The starting design is a 119-residue nanobody (VHH) modelled against the PqqA binding protein from Pseudomonadota. It lays CDR2 along a strand of the target and rests CDR3 on a nearby helix. All structures and effects described here are predictions, and none rests on a binding measurement.

Target sequence: MHDDSIPTLAPSHRFQWEEAQNCYVLLYPEGMVKLNPSAAEILKHCDGTQTVRAIIAALQQQYPDVDLEGDVHEFLEVAHGNGWLYPQG

Starting nanobody, numbered sequentially along the chain rather than by an antibody scheme: EVQLVESGGGLVQPGRSLTLSCAASGFTVGDYNMGWYRQAPGKQRELVAAILSSMSIYADSVKGRFTISRDNAKNSIYLQMNSLRPEDTALYYCARLELVDRMLIPDYWGQGTQVTVSS

The binder's S54, S56, Y58 and D60 form backbone-to-backbone hydrogen bonds with the target's N36, K34, M32 and E30, respectively. Binder L52, M55 and I57 cover a hydrophobic patch made of target V33, F75, V78 and W84, while binder S53 hydrogen-bonds to target E74. From CDR3, L99 and R102 meet the target helix between E74 and H80.

The first mutant carries M55I in CDR2, where methionine lies against target V33, F75, V78 and W84. The substitution is computed to be favorable, and this mutant becomes the working design. Isoleucine trades target V78 for L35 and keeps the other partners, while binder L99 loses touch with target E74. A β-branched side chain probably suits the extended backbone and fills the patch with less flexibility than methionine.

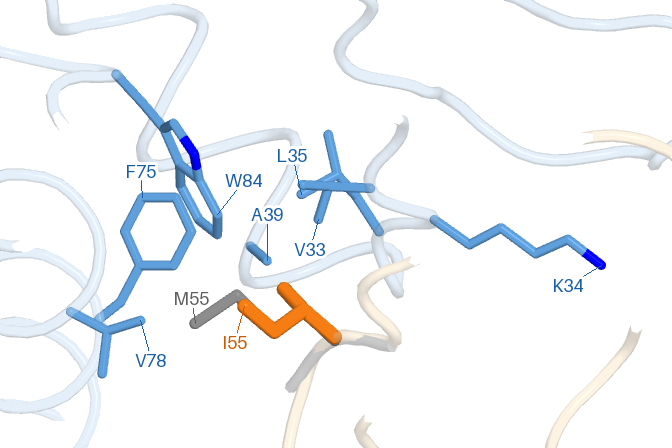
M55I, with the old side chain in gray, the new one in orange, and target residues including V33, L35, F75 and W84 in blue. The close-ups each come from a single predicted structure, whose polar contacts are dashed; the text follows the consensus of the predictions, so the two can differ.

S56Y replaces a CDR2 serine whose backbone pairs with target K34. Against the working design, it is computed to be strongly unfavorable. The mutant cannot be placed reliably on the target, so there are no new contacts to interpret. A bulky aromatic ring may be a poor match for this spot beside a charged lysine.

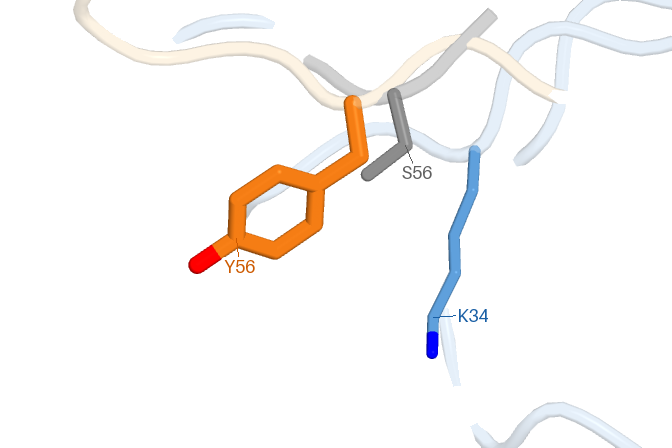
S56Y beside target K34.

L52W enlarges the CDR2 leucine that rests on target V78. The result is computed to be highly unfavorable, and the binding geometry becomes uncertain. Tryptophan plausibly needs more room than is available against the target helix.

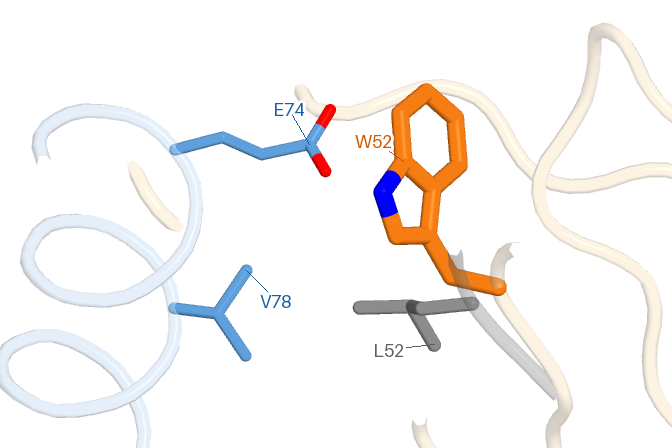
L52W laid onto the earlier design's pose, with target E74 and V78.

In CDR3, R102G removes a side chain that lies along target E77, H80 and G81 and hydrogen-bonds to the histidine. This is computed to be strongly unfavorable. No dependable complex emerges. Glycine can supply neither the reach nor the side-chain hydrogen bond of arginine, and it may also loosen the loop.

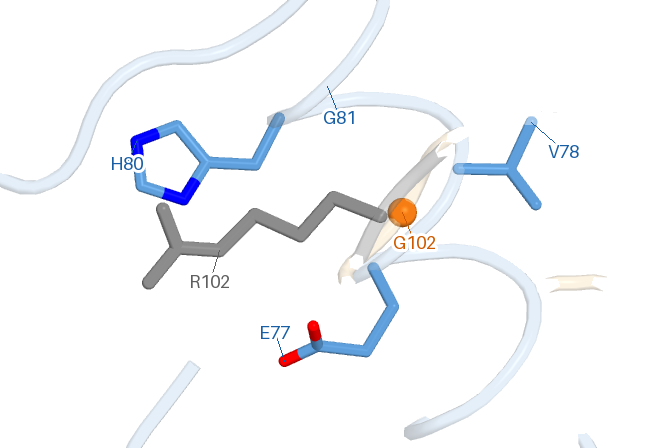
R102G overlaid on the earlier design's pose, near target E77, V78, H80 and G81.

L99F puts an aromatic ring in place of the CDR3 leucine, which in the working design touches target V78. The substitution is computed to be very unfavorable, leaving the nanobody without a well-defined position. Both residues are hydrophobic, so the likely difficulty is the size or flat shape of phenylalanine.

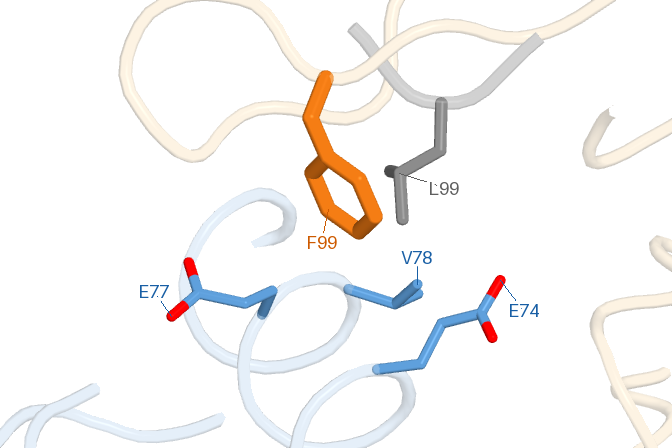
L99F with target E74, E77 and V78.

R102Y exchanges the arginine that contacts target E77, H80 and G81 for another large residue able to hydrogen-bond. It is computed to be strongly unfavorable, and the modelled complex is too uncertain to read. Taken with the glycine mutant, this suggests that bulk is not enough, and that arginine's flexible reach or its positive charge near target E77 matters.

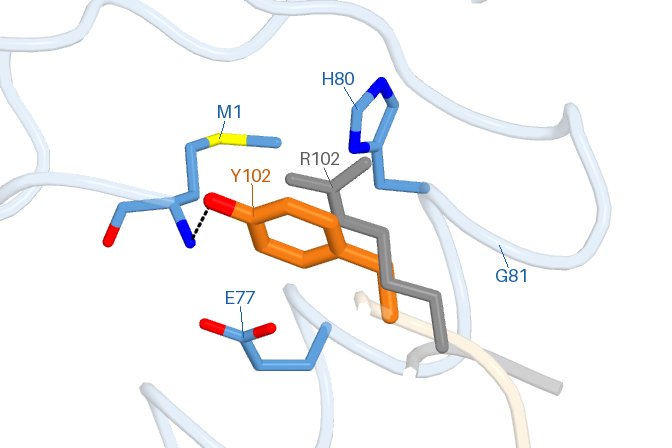
R102Y among target E77, H80 and G81.

S56G strips the side chain from the serine paired through its backbone with target K34. The change is computed to be highly unfavorable, with no trustworthy placement on the target. Glycine can make the same backbone hydrogen bond in principle, but its conformational freedom probably makes an ordered strand more costly to hold.

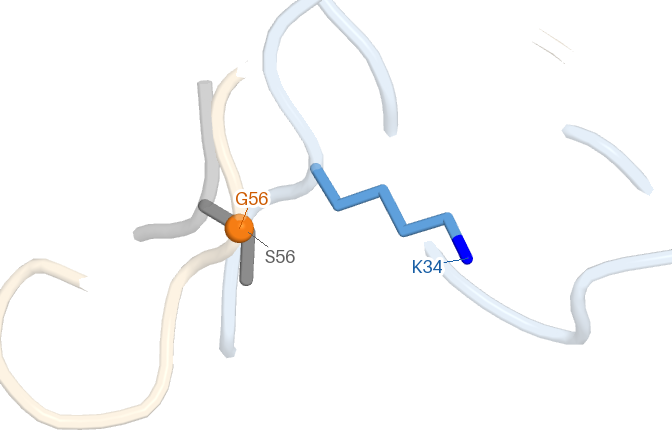
S56G laid onto the earlier design's pose, next to target K34.

S54G makes the same exchange at the serine whose backbone bonds to target N36. This mutant is computed to be strongly unfavorable, and its orientation on the target is unresolved. Added flexibility in CDR2 is one possible cause, and the loss of what little surface serine offers is another.

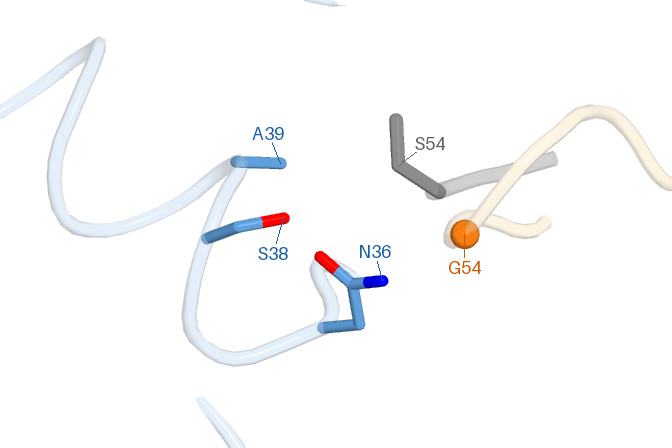
S54G superimposed on the earlier design's pose, with target N36, S38 and A39.

S54L gives that serine position, so far linked only to the backbone of target N36, a larger aliphatic side chain. The substitution is computed to be strongly favorable and joins M55I in the working design. Leucine preserves the backbone bond and settles against target N36 and D71. Elsewhere, binder N33 in CDR1 gains a hydrogen bond to target E74, and binder L99 regains contact with the same glutamate. The leucine appears to fill space that serine leaves empty, which may seat the other loops better.

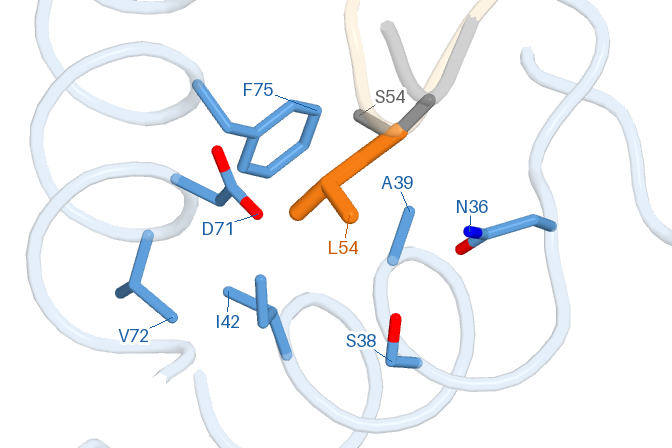
S54L surrounded by target N36, A39, I42, D71 and F75.

S53Y alters the neighboring serine, which now hydrogen-bonds to target D71 and E74. It is computed to be very unfavorable. The prediction settles on no credible arrangement of the two proteins. Tyrosine also has a hydroxyl, but carries it at the end of a rigid ring that probably cannot fit where serine meets these carboxylates.

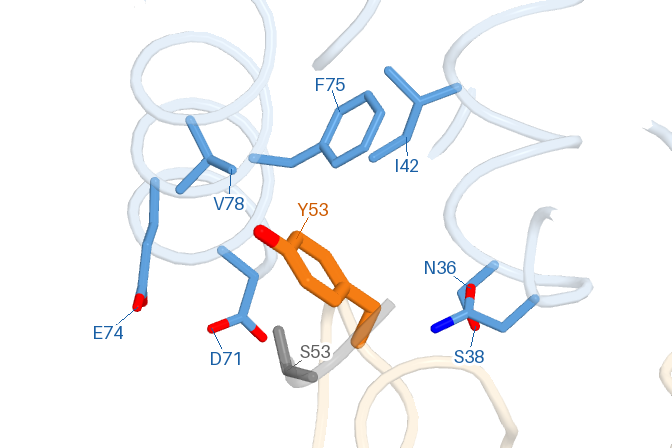
S53Y with nearby target residues, including N36, D71, E74 and F75.

Y58Q changes the CDR2 tyrosine that pairs with the backbone of target M32 and leans on both M32 and K34. The effect is computed to be strongly unfavorable. Glutamine retains the backbone bond and the contact with target M32, but no longer touches K34. The broad ring seems to be needed to cover the aliphatic part of that lysine.

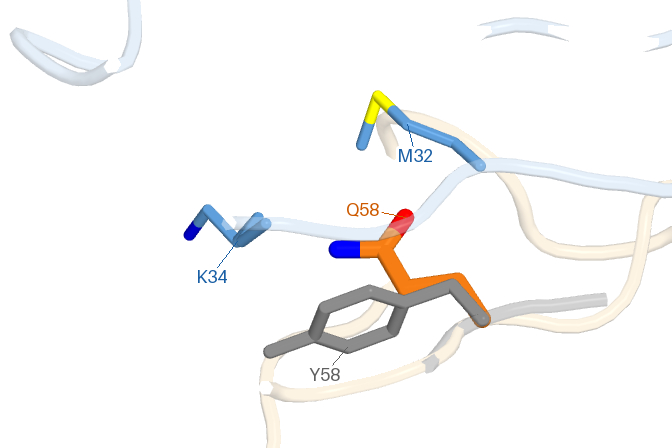
Y58Q facing target M32 and K34.

Y58L substitutes a nonpolar residue for the same tyrosine over target M32 and K34. This too is computed to be strongly unfavorable. Only the backbone bond to target M32 survives, with packing against both residues lost. Hydrophobic character apparently cannot stand in for the reach and flat surface of the ring.

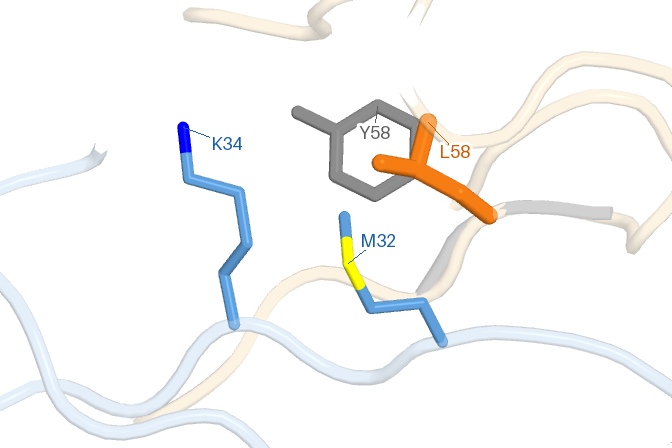
Y58L alongside target M32 and K34.

L99D introduces a negative charge where the CDR3 leucine now contacts target E74 and V78. Computed to be highly unfavorable, the mutant has no reliable binding mode. Aspartate would take nonpolar cover from the valine and bring a carboxylate near target E74 and E77, where repulsion is likely. Together with L99F, this points to a need for a medium-sized aliphatic residue.

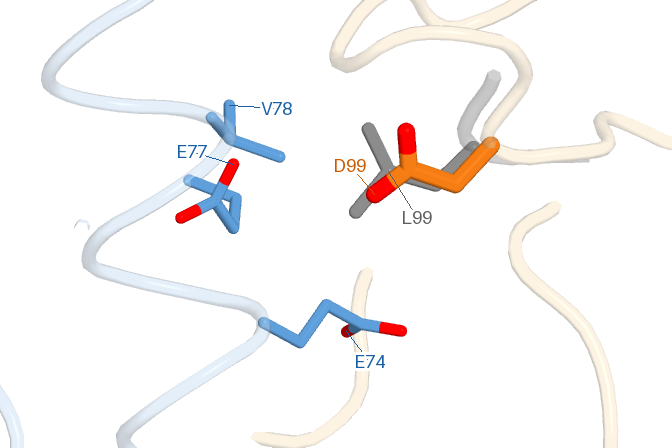
L99D laid onto the earlier design's pose, with target E74, E77 and V78.

S56E places an acid at the serine that meets target K34 through the backbone alone. The substitution is computed to be favorable, and the working design now carries it along with S54L and M55I. Glutamate keeps the backbone bond and adds a salt bridge to the same lysine. That charge pairing, which serine, glycine and tyrosine cannot offer, is the likely source of the gain.

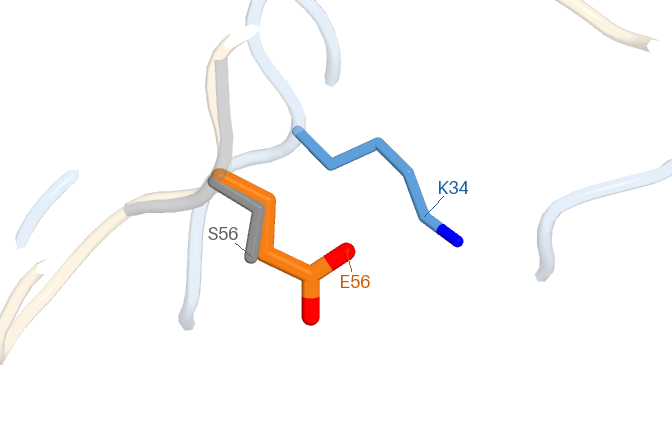
S56E next to target K34.

E56Y swaps that glutamate, with its backbone bond and salt bridge to target K34, for tyrosine. Relative to the updated working design, it is computed to be strongly unfavorable. The backbone bond persists and the ring lies against the lysine, but the salt bridge is gone. Lost charge pairing is probably only part of the reason, since tyrosine also fares badly against serine in the earlier background.

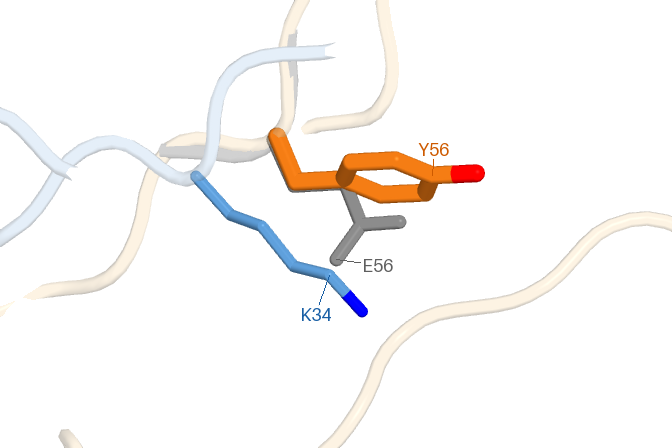
E56Y with target K34.

Y58M puts a long, flexible side chain in place of the tyrosine resting on target M32 and K34. It is computed to be unfavorable. Methionine holds the backbone bond to target M32 but packs against neither residue. Every replacement tried here loses contact with target K34, which supports a role for the ring, although the contacts do not explain why methionine costs less than leucine.

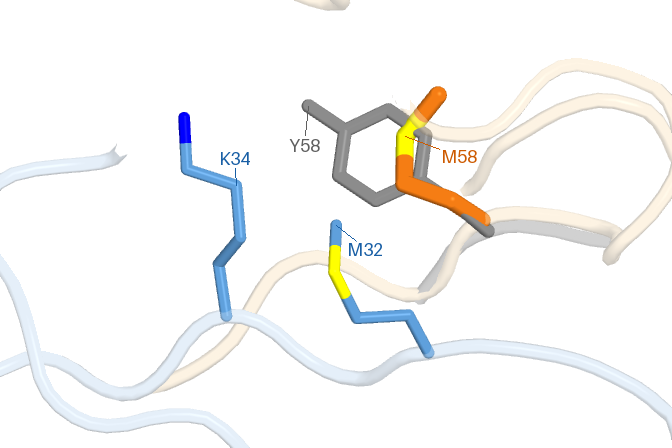
Y58M near target M32 and K34.

S53K brings a positive charge to the serine that, in the current working design, hydrogen-bonds to target D71. The change is computed to be roughly neutral, and serine is retained. Lysine lies against target D71 and forms a salt bridge with it. The new interaction may only just repay the lost hydrogen bond and the cost of ordering and desolvating a long, charged side chain.

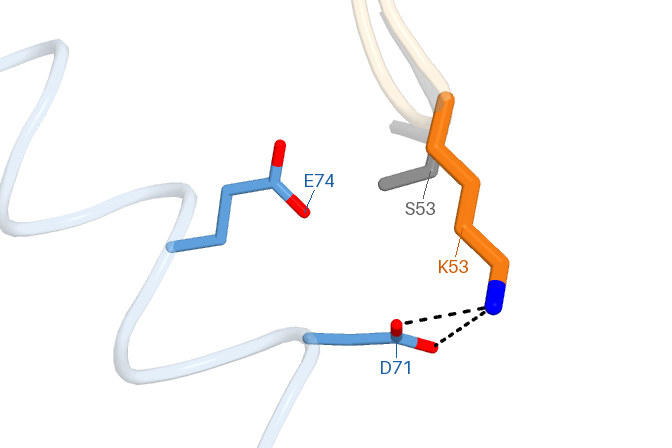
S53K beside target D71 and E74.

L52R makes a basic residue of the leucine on target V78. The mutant is computed to be strongly unfavorable. Arginine contacts target E74 instead and forms a salt bridge there, while binder I57 picks up contact with target V33. These gains seem not to make up for leaving V78, and the tryptophan mutant likewise suggests that a compact hydrophobic residue fits this position best.

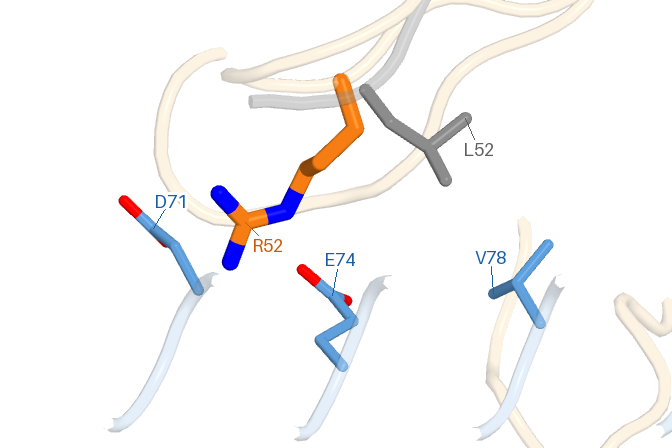
L52R with target D71, E74 and V78.

The best design of the series combines S54L, M55I and S56E, all in CDR2. Compared with the start, the combination is computed to be strongly favorable, and its interface is predicted with confidence.

Final sequence: EVQLVESGGGLVQPGRSLTLSCAASGFTVGDYNMGWYRQAPGKQRELVAAILSLIEIYADSVKGRFTISRDNAKNSIYLQMNSLRPEDTALYYCARLELVDRMLIPDYWGQGTQVTVSS

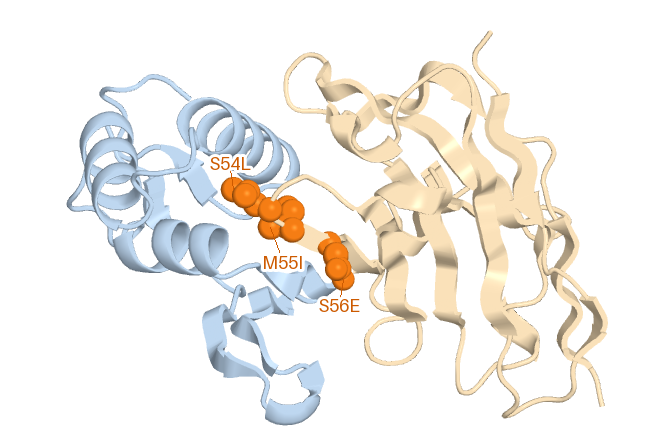
The whole final complex, with the target in pale blue, the binder in pale orange, and the side chains changed by S54L, M55I and S56E as orange spheres.

Against this target, the predictions favor a binder whose CDR2 pairs backbone to backbone with the stretch from target M32 to N36, with side chains matched to each neighbor. They prefer leucine at binder position 54 against target N36 and D71, isoleucine at 55 in the patch of target V33, L35, F75 and W84, glutamate at 56 opposite target K34, and tyrosine at 58 across target M32 and K34. Along the helix, they favor keeping binder L52 and L99 on target V78, and binder R102 by target E77 and H80. Binder position 53 accepts either serine or lysine as a polar partner for target D71.

The predictions argue against glycine at binder positions 54, 56 and 102, against the aromatic residues tried at 52, 53, 56, 99 and 102, and against giving up the ring at 58. They also disfavor arginine at 52 and aspartate at 99. A salt bridge is predicted to help where it adds to existing contacts, as at 56, but not where it comes at the expense of hydrophobic packing on target V78.